# Editing a nanobody against an antibiotic biosynthesis monooxygenase

The target is an antibiotic biosynthesis monooxygenase from Hyphomicrobiales.

Target sequence: MSEKEHEQTGPIFAAIRRGKVKPGTAEEFAARVKAGALPAMKKMDGFKAYFLVAGAEDTIIAVSLFTNKAVAETSTQTLMPWIKENLGPLLASPTEAIDGEVIVSDTA

Starting nanobody, numbered sequentially rather than by an antibody scheme: EVQLQASGGGLVQAGGSLRLSCAASRSLSDSVYNGWYRQAPGKQRELVASILSEDPTNYPDSVKGRFAISRDNAENTVYLQMNSLKPEDTAVYYCNTVRRSARQFWGQGTQVTVSS

Modelled complex:
């Protein structure tokens, strides 16, 4: 293993949620994720990475990466009650789920 | 492998209280989630309380303010305190855990019956 470890590229599964937050709430949304959901996800052995992306017009995209689909599905089901109660009020509409295997990955 | 033993159910009058216990055979420090669910005859199983690894809790509106989940890592036990019980709380109560391995384990049910 040379550098960082990035030792081997195993399969990666992405659980992606896209939606819109209510105006002015993206910062609070991010803060709640960092305090609640993210610590729980990071404790799971198959957790790989998490990205929360703020886009134009109050768009928010959560990208969660896991070693496989089963871990991703378990993580989603485990966090759903918390998400509904704590993030739901900040959302302008229901989120769209876009899940799949990562077929290309590279990081600097 | 985790074995969960749920206990503490019974018959109670409306307005009364019960405390359910879910004893785990392995350390709860490796659990990312613990939950209590209930199922009444002819109904789907529903979540009534959950607690995440950093102790955030969640409850549906039907029990919020009356039920409280807690976790004692030293005793490897998760509790459900049920106050102001109503006949509609009558159900079999189940506990579960999700481990850092992403595997889920369920306890046997314990019956709670609330008489009017």
């Amino acid at each position: 293993m040379s550098e960082k470890e990035h030792e081997q590229t195993g399969p990666i599964f992405a659980a992606i949620r896209r939606g819109k937050v209510k105006p002015g709430t993206a910062e609070e949304f991010a803060a709640r994720v960092k305090a609640g959901a993210l610590p729980a996800m990071k404790k799971m052995d198959g957790f790989k990475a998490y990205f929360l992306v703020a886009g134009a017009e109050d768009t928010i995209i959560a990208v969660s990466l896991f070693t496989n689909k089963a871990v991703a599905e378990t993580s989603t089901q485990t966090l759903m009650p918390w998400i509904k109660e704590n993030l739901g009020p900040l959302l302008a509409s229901p989120t769209e789920a876009i899940d799949g295997e990562v077929i290309v990955s590279d990081t600097a | 492998e985790v074995q969960l033993q749920a206990s503490g159910g019974g018959l109670v009058q409306a307005g009364g209280s019960l405390r359910l216990s879910c004893a785990a055979s392995r350390s709860l420090s490796d659990s990312v989630y613990n939950g209590w669910y209930r199922q009444a005859p002819g109904k789907q199983r529903e979540l009534v309380a959950s607690i995440l690894s950093e102790d955030p809790t969640n409850y549906p509106d039907s029990v919020k303010g009356r039920f409280a989940i807690s976790r004692d890592n030293a005793e490897n036990t998760v509790y459900l305190q049920m106050n102001s019980l109503k006949p509609e709380d009558t159900a079999v109560y189940y506990c579960n855990t999700v481990r850092r391995s992403a595997r889920q384990f369920w306890g046997q049910g314990t019956q709670v019956t609330v008489s009017s």

All structures and binding outcomes here are computed predictions, not measurements.

(1) Q: The binder's Ser101, in CDR3, only grazes target Asp45. How would S101R change engagement with the target? A: It sharply weakens predicted engagement. The candidate has no reliable bound arrangement, so contacts cannot explain why an arginine near an aspartate fares so poorly.

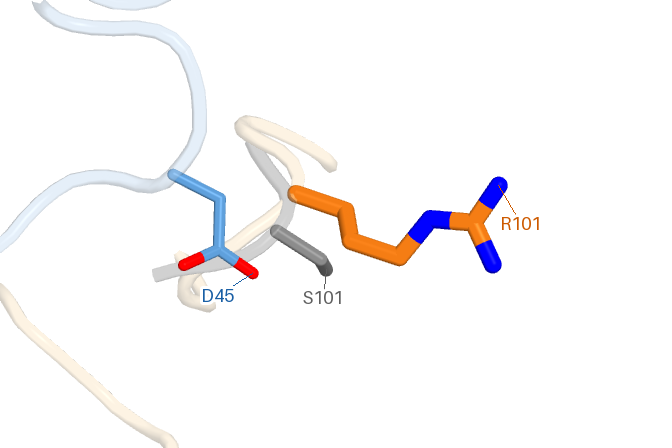
S101R near target Asp45, with the old side chain in gray, the new one in orange and the target in blue. Here and below, any dashes link polar atoms that lie close in one sampled model; some don't hold up in repeat predictions, and the text doesn't count them.

(2) Q: The binder's Ser29, in CDR1, makes a backbone hydrogen bond to target Lys43. Can I order S29K without worrying about losing binding? A: Yes, predicted binding holds about steady. Lys29 keeps the bond, probably because it needs only the backbone. The starting design remains the running best.

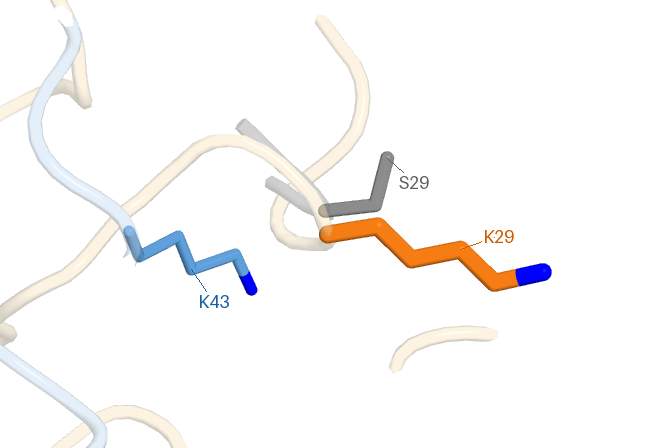
S29K beside target Lys43.

(3) Q: The binder's Asn58, in CDR2, rests against target Pro81 and Trp82 and hydrogen-bonds to Asn86. Would N58V be worth keeping? A: Yes, predicted binding improves, and this becomes the running best. Val58 gives up the hydrogen bond but lies against target Pro81, Trp82 and Glu85. A compact nonpolar side chain likely suits the proline and tryptophan rings better than an amide does.

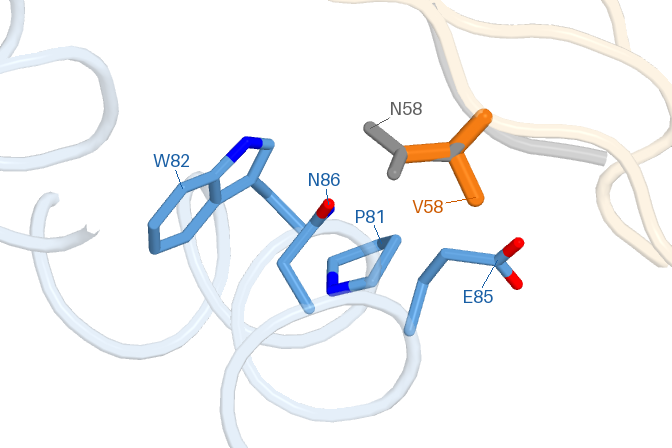
N58V with target Pro81, Trp82, Glu85 and Asn86.

(4) Q: The binder's Leu52, in CDR2, sits against target Leu79 and Trp82, while its Ser31 and Ser101 brush target Lys43 and Asp45, respectively. What's the verdict on S31D+L52R+S101Q? A: Unfavorable, with much weaker predicted binding. No credible complex emerges. Pushing a charge into a hydrophobic patch could be costly, but the three edits cannot be separated.

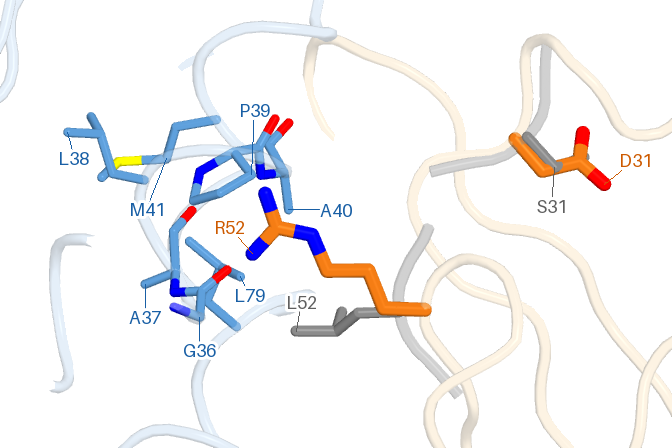
L52R and S31D laid onto the earlier design's pose, with target residues including Pro39, Ala40 and Leu79.

(5) Q: In the running best, CDR2's Ser53 makes only faint contact with target Ala40 and Lys43. Should I prioritize S53N? A: Yes, predicted binding rises, and S53N joins N58V in the running best. Asn53 hydrogen-bonds to target Lys43, probably helped by its longer reach. The binder's Ser31 also gains a backbone hydrogen bond to that lysine, and its Val32 now meets target Ala40.

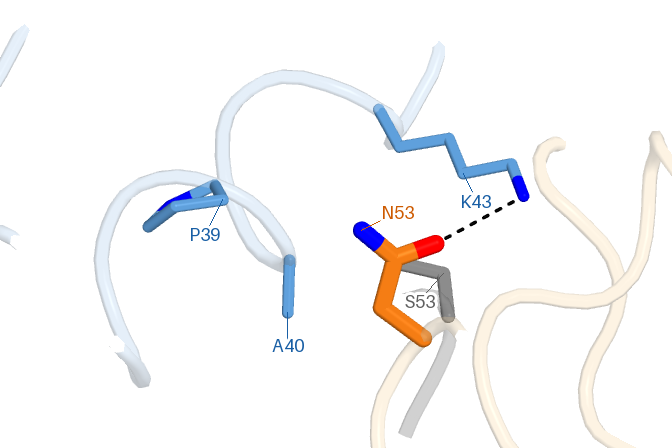
S53N with target Pro39, Ala40 and Lys43.

(6) Q: The binder's Arg100, in CDR3, holds target Asp45 through packing, a salt bridge and a hydrogen bond between backbones. How would R100Y change engagement? A: It weakens modelled engagement. Tyr100 keeps the backbone bond and leans on target Lys43 and Met44, but the salt bridge goes. The binder's Ser29, Ser31 and Val32 also lose their hold on Lys43, so the cost may go beyond the missing charge.

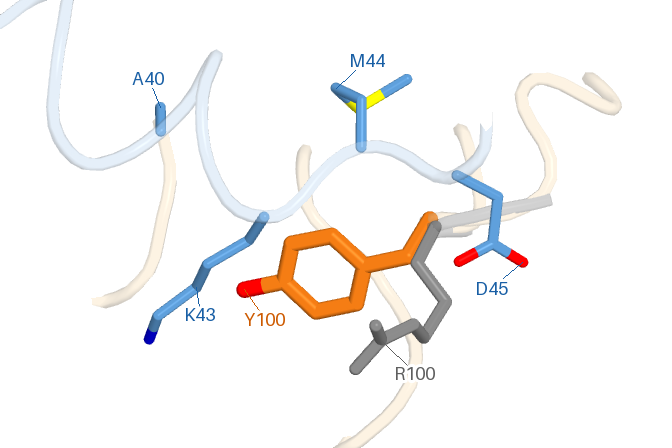
R100Y with target Ala40, Lys43, Met44 and Asp45.

(7) Q: The binder's Leu52 now nestles against target Ala40, Leu79 and Trp82. Can I order L52F without risking binding? A: No, binding is predicted to drop steeply. Phe52 keeps those partners and adds target Thr78, but the binder shifts, and its Ser29, Ser31 and Asn53 all lose hydrogen bonds to target Lys43. The ring seems too bulky to fit without displacing its surroundings.

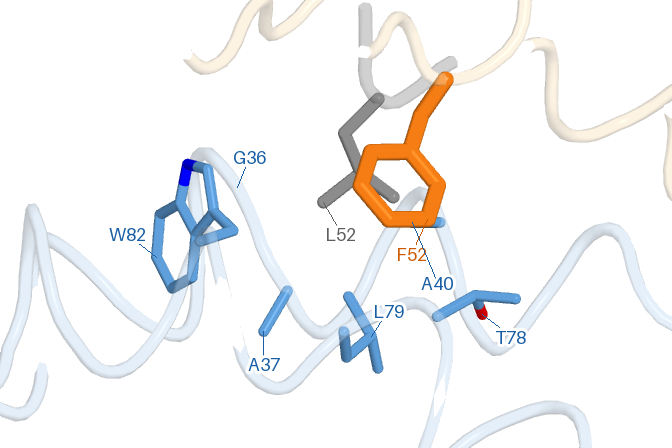
L52F among target residues including Ala40, Thr78, Leu79 and Trp82.

(8) Q: The binder's Ser101 still only skims target Asp45. With N58V+S53N in place, would S101R be worth keeping? A: No, predicted binding declines heavily. Again the binder cannot be placed with confidence. Seeing this in two backgrounds suggests that arginine is poorly tolerated here, though no contacts show why.

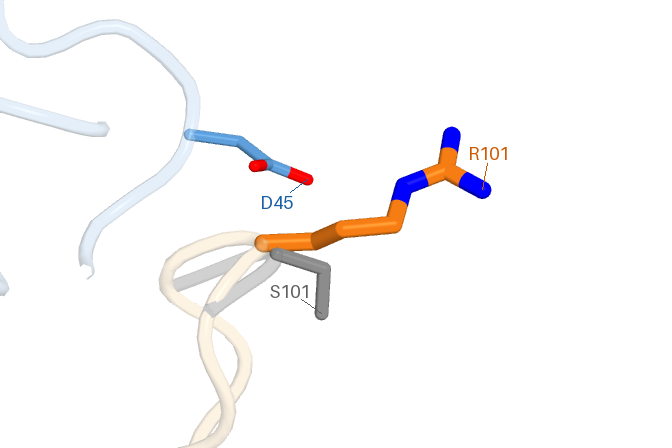
S101R next to target Asp45.

(9) Q: The binder's Leu52 touches target Ala40, Leu79 and Trp82, its Asn53 bonds to target Lys43, and its Arg100 pairs with target Asp45. What's the verdict on L52F+N53D+R100S? A: Unfavorable, as computed binding is far weaker. There is no dependable structure to inspect. L52F was damaging alone and might be enough to explain this, although serine also removes the charge that paired with Asp45.

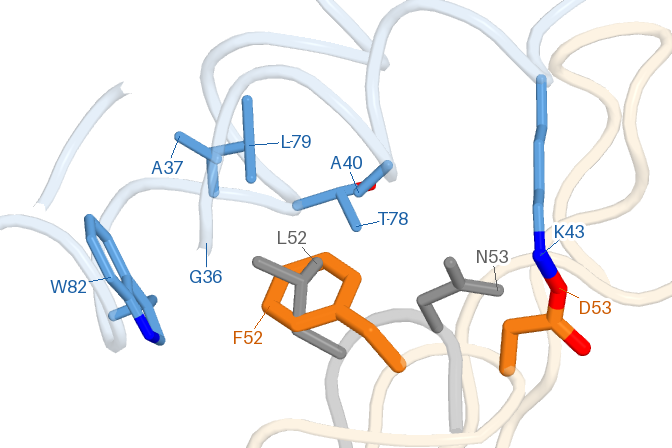
L52F and N53D with target residues including Ala40, Lys43, Leu79 and Trp82.

(10) Q: Target Lys43 gets a light touch from the binder's Leu28, a backbone hydrogen bond from Ser29 and another hydrogen bond from Asn53. Should I prioritize L28V+S29V+N53T? A: No, predicted binding falls a long way. Val28 has no lasting contact, Val29 keeps the backbone bond, and Thr53 rests on Lys43 without bonding. The binder's Val32 and Leu52 both lose target Ala40. Threonine may be too short to replace the amide, but its effect is not isolated.

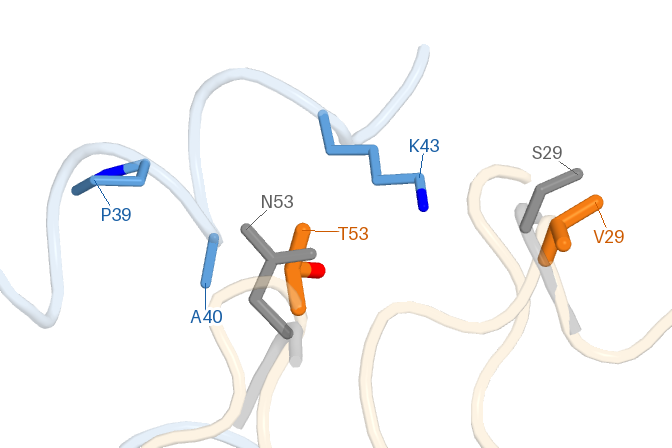
N53T and S29V with target Pro39, Ala40 and Lys43.

(11) Q: The binder's Ser29 bonds through its backbone to target Lys43, its Leu52 meets target Ala40, Leu79 and Trp82, and its Val58 covers target Pro81, Trp82 and Glu85. How would S29G+L52Y+V58N change engagement? A: It greatly weakens predicted engagement. No trustworthy binding mode appears. Another large ring at position 52 and the reversal of a helpful edit are plausible causes, and glycine may loosen CDR1.

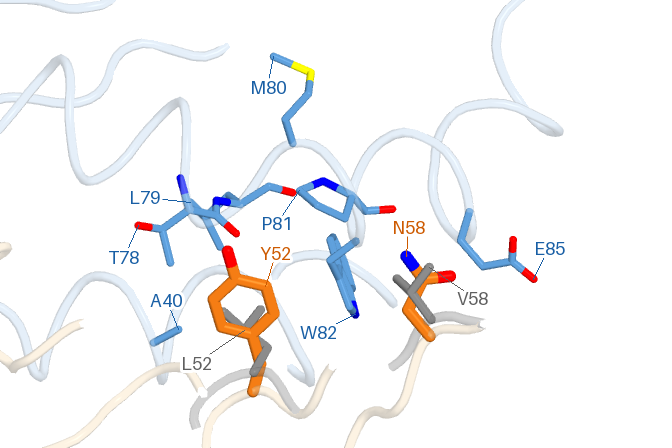
L52Y and V58N laid onto the earlier design's pose, with target residues including Leu79, Pro81, Trp82 and Glu85.

(12) Q: The binder's Ala102, in CDR3, lies against target Val71 and Thr74. Can I order A102P without losing binding? A: Yes, binding is expected to stay about level. Pro102 keeps both contacts, so its small ring apparently fits. The binder's Arg100 gains a hydrogen bond to the backbone of target Lys43 while its Val32 loses target Ala40, perhaps an even trade. The running best keeps alanine.

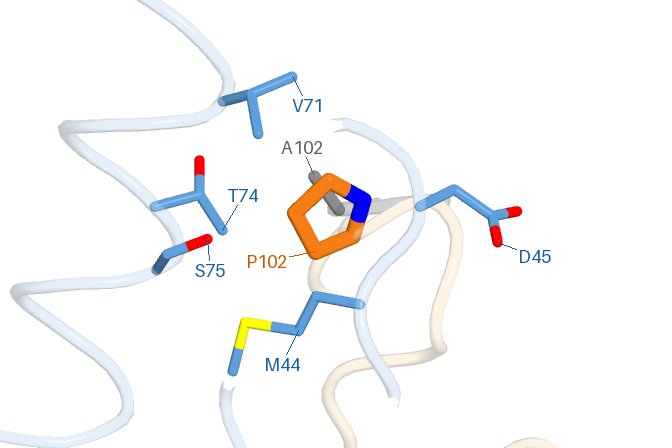
A102P with target residues including Val71, Thr74 and Ser75.

(13) Q: The binder's Val32, in CDR1, contacts target Ala40, Lys43 and Met44. Its Leu52 meets target Ala40, Leu79 and Trp82, and its Arg100 holds target Asp45. Would V32I+L52F+R100S be worth keeping? A: No, predicted binding declines severely. The candidate finds no convincing placement. Enlarging two side chains beside target Ala40 may crowd that spot, but with L52F present, this says little about the other edits.

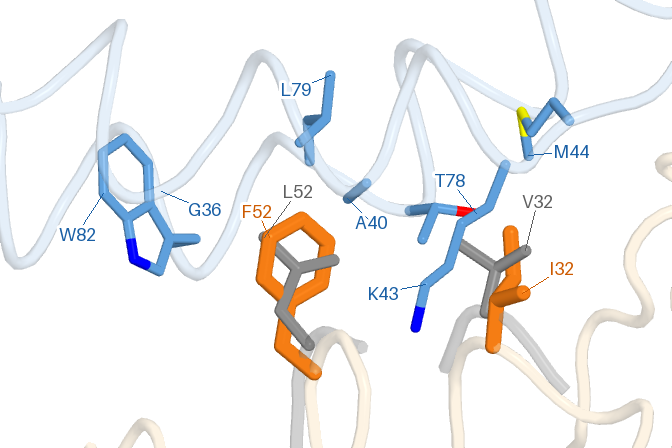
L52F and V32I with target residues including Ala40, Met44, Leu79 and Trp82.

(14) Q: What's the verdict on L52A, which shortens the binder side chain touching target Ala40, Leu79 and Trp82? A: Unfavorable, with a large predicted loss of binding. No well-defined complex results. Alanine probably leaves a gap in the hydrophobic packing. Together with L52F, this suggests that the site is particular about size and shape.

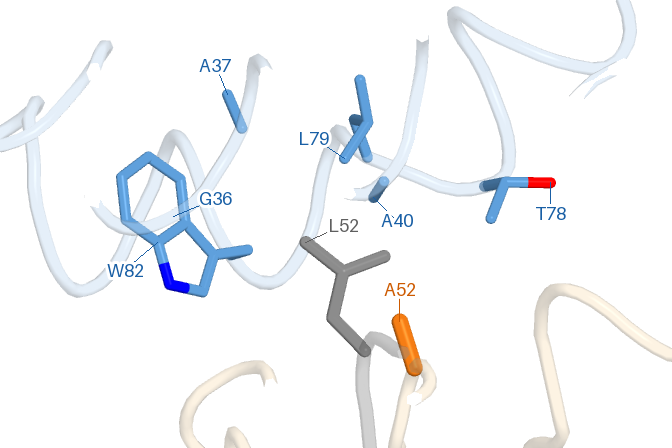
L52A with target residues including Ala40, Leu79 and Trp82.

(15) Q: The binder's Pro56, in CDR2, has no consistent target contact. In CDR3, its Val98 brushes target Thr74 and Thr78, and its Arg100 pairs with target Asp45. Should I prioritize P56F+V98T+R100K? A: Yes, predicted binding rises, and all three edits enter the running best. Phe56 reaches target Ala35, Gly36 and Trp82, while Thr98 packs against and hydrogen-bonds to target Thr78. Lys100 rests on target Lys43 and keeps the backbone bond to Asp45, without the salt bridge. The binder's Asn53 adds packing on Lys43, its Ala102 trades packing on target Thr74 for a backbone hydrogen bond, and its Ser29 and Ser31 lose their bonds to Lys43. The new contacts likely outweigh the losses, though no single edit can take the credit.

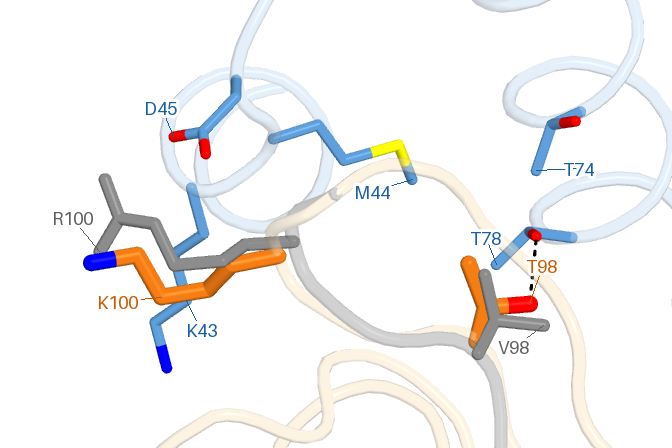
R100K and V98T with target Lys43, Met44, Asp45, Thr74 and Thr78.

(16) Q: The binder's Asn53 now lies against target Ala40 and Lys43 and hydrogen-bonds to the lysine. How would N53D change engagement? A: It weakens predicted engagement. Asp53 forms a salt bridge with Lys43 but loses Ala40, while the binder's Ala102 regains packing on target Thr74. The new charge pair may not repay the lost contact and the cost of stripping water from a carboxylate.

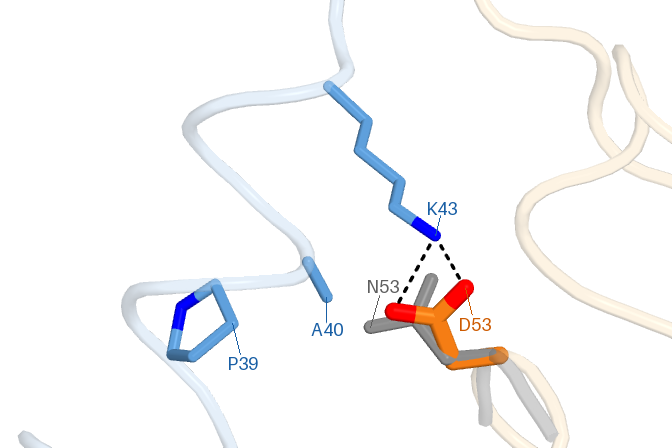
N53D with target Pro39, Ala40 and Lys43.

The overall best is candidate 15, which carries S53N+P56F+N58V+V98T+R100K. It is predicted to bind far better than the starting nanobody, and its interface is modelled with confidence.

Final sequence: EVQLQASGGGLVQAGGSLRLSCAASRSLSDSVYNGWYRQAPGKQRELVASILNEDFTVYPDSVKGRFAISRDNAENTVYLQMNSLKPEDTAVYYCNTTRKSARQFWGQGTQVTVSS

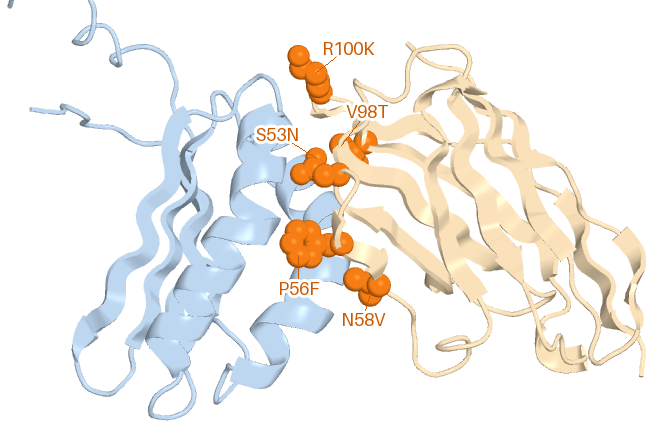
The whole final complex, with the target in pale blue, the binder in pale orange and side chains that differ from the start as orange spheres.

Against this target, the predictions favor well-fitted nonpolar packing on a mostly helical surface. The binder's Leu52 meets target Ala40, Leu79 and Trp82, and its Val58 lies against target Pro81 and Glu85. Binder Val32, Tyr33 and Leu47 extend the packing, and either alanine or proline suits position 102. Aromatic Phe56, hydrogen-bonding Thr98 and Lys100 are favored as a set.

Among polar contacts, the predictions favor a neutral amide at binder position 53, facing target Lys43. The best design also keeps a backbone bond from position 100 to target Asp45 and a salt bridge from its framework Lys64 to target Glu85. The binder edits to avoid are phenylalanine or alanine at 52, aspartate at 53, tyrosine at 100 and arginine at 101. Fit appears to matter more here than adding an opposite charge beside a charged target residue.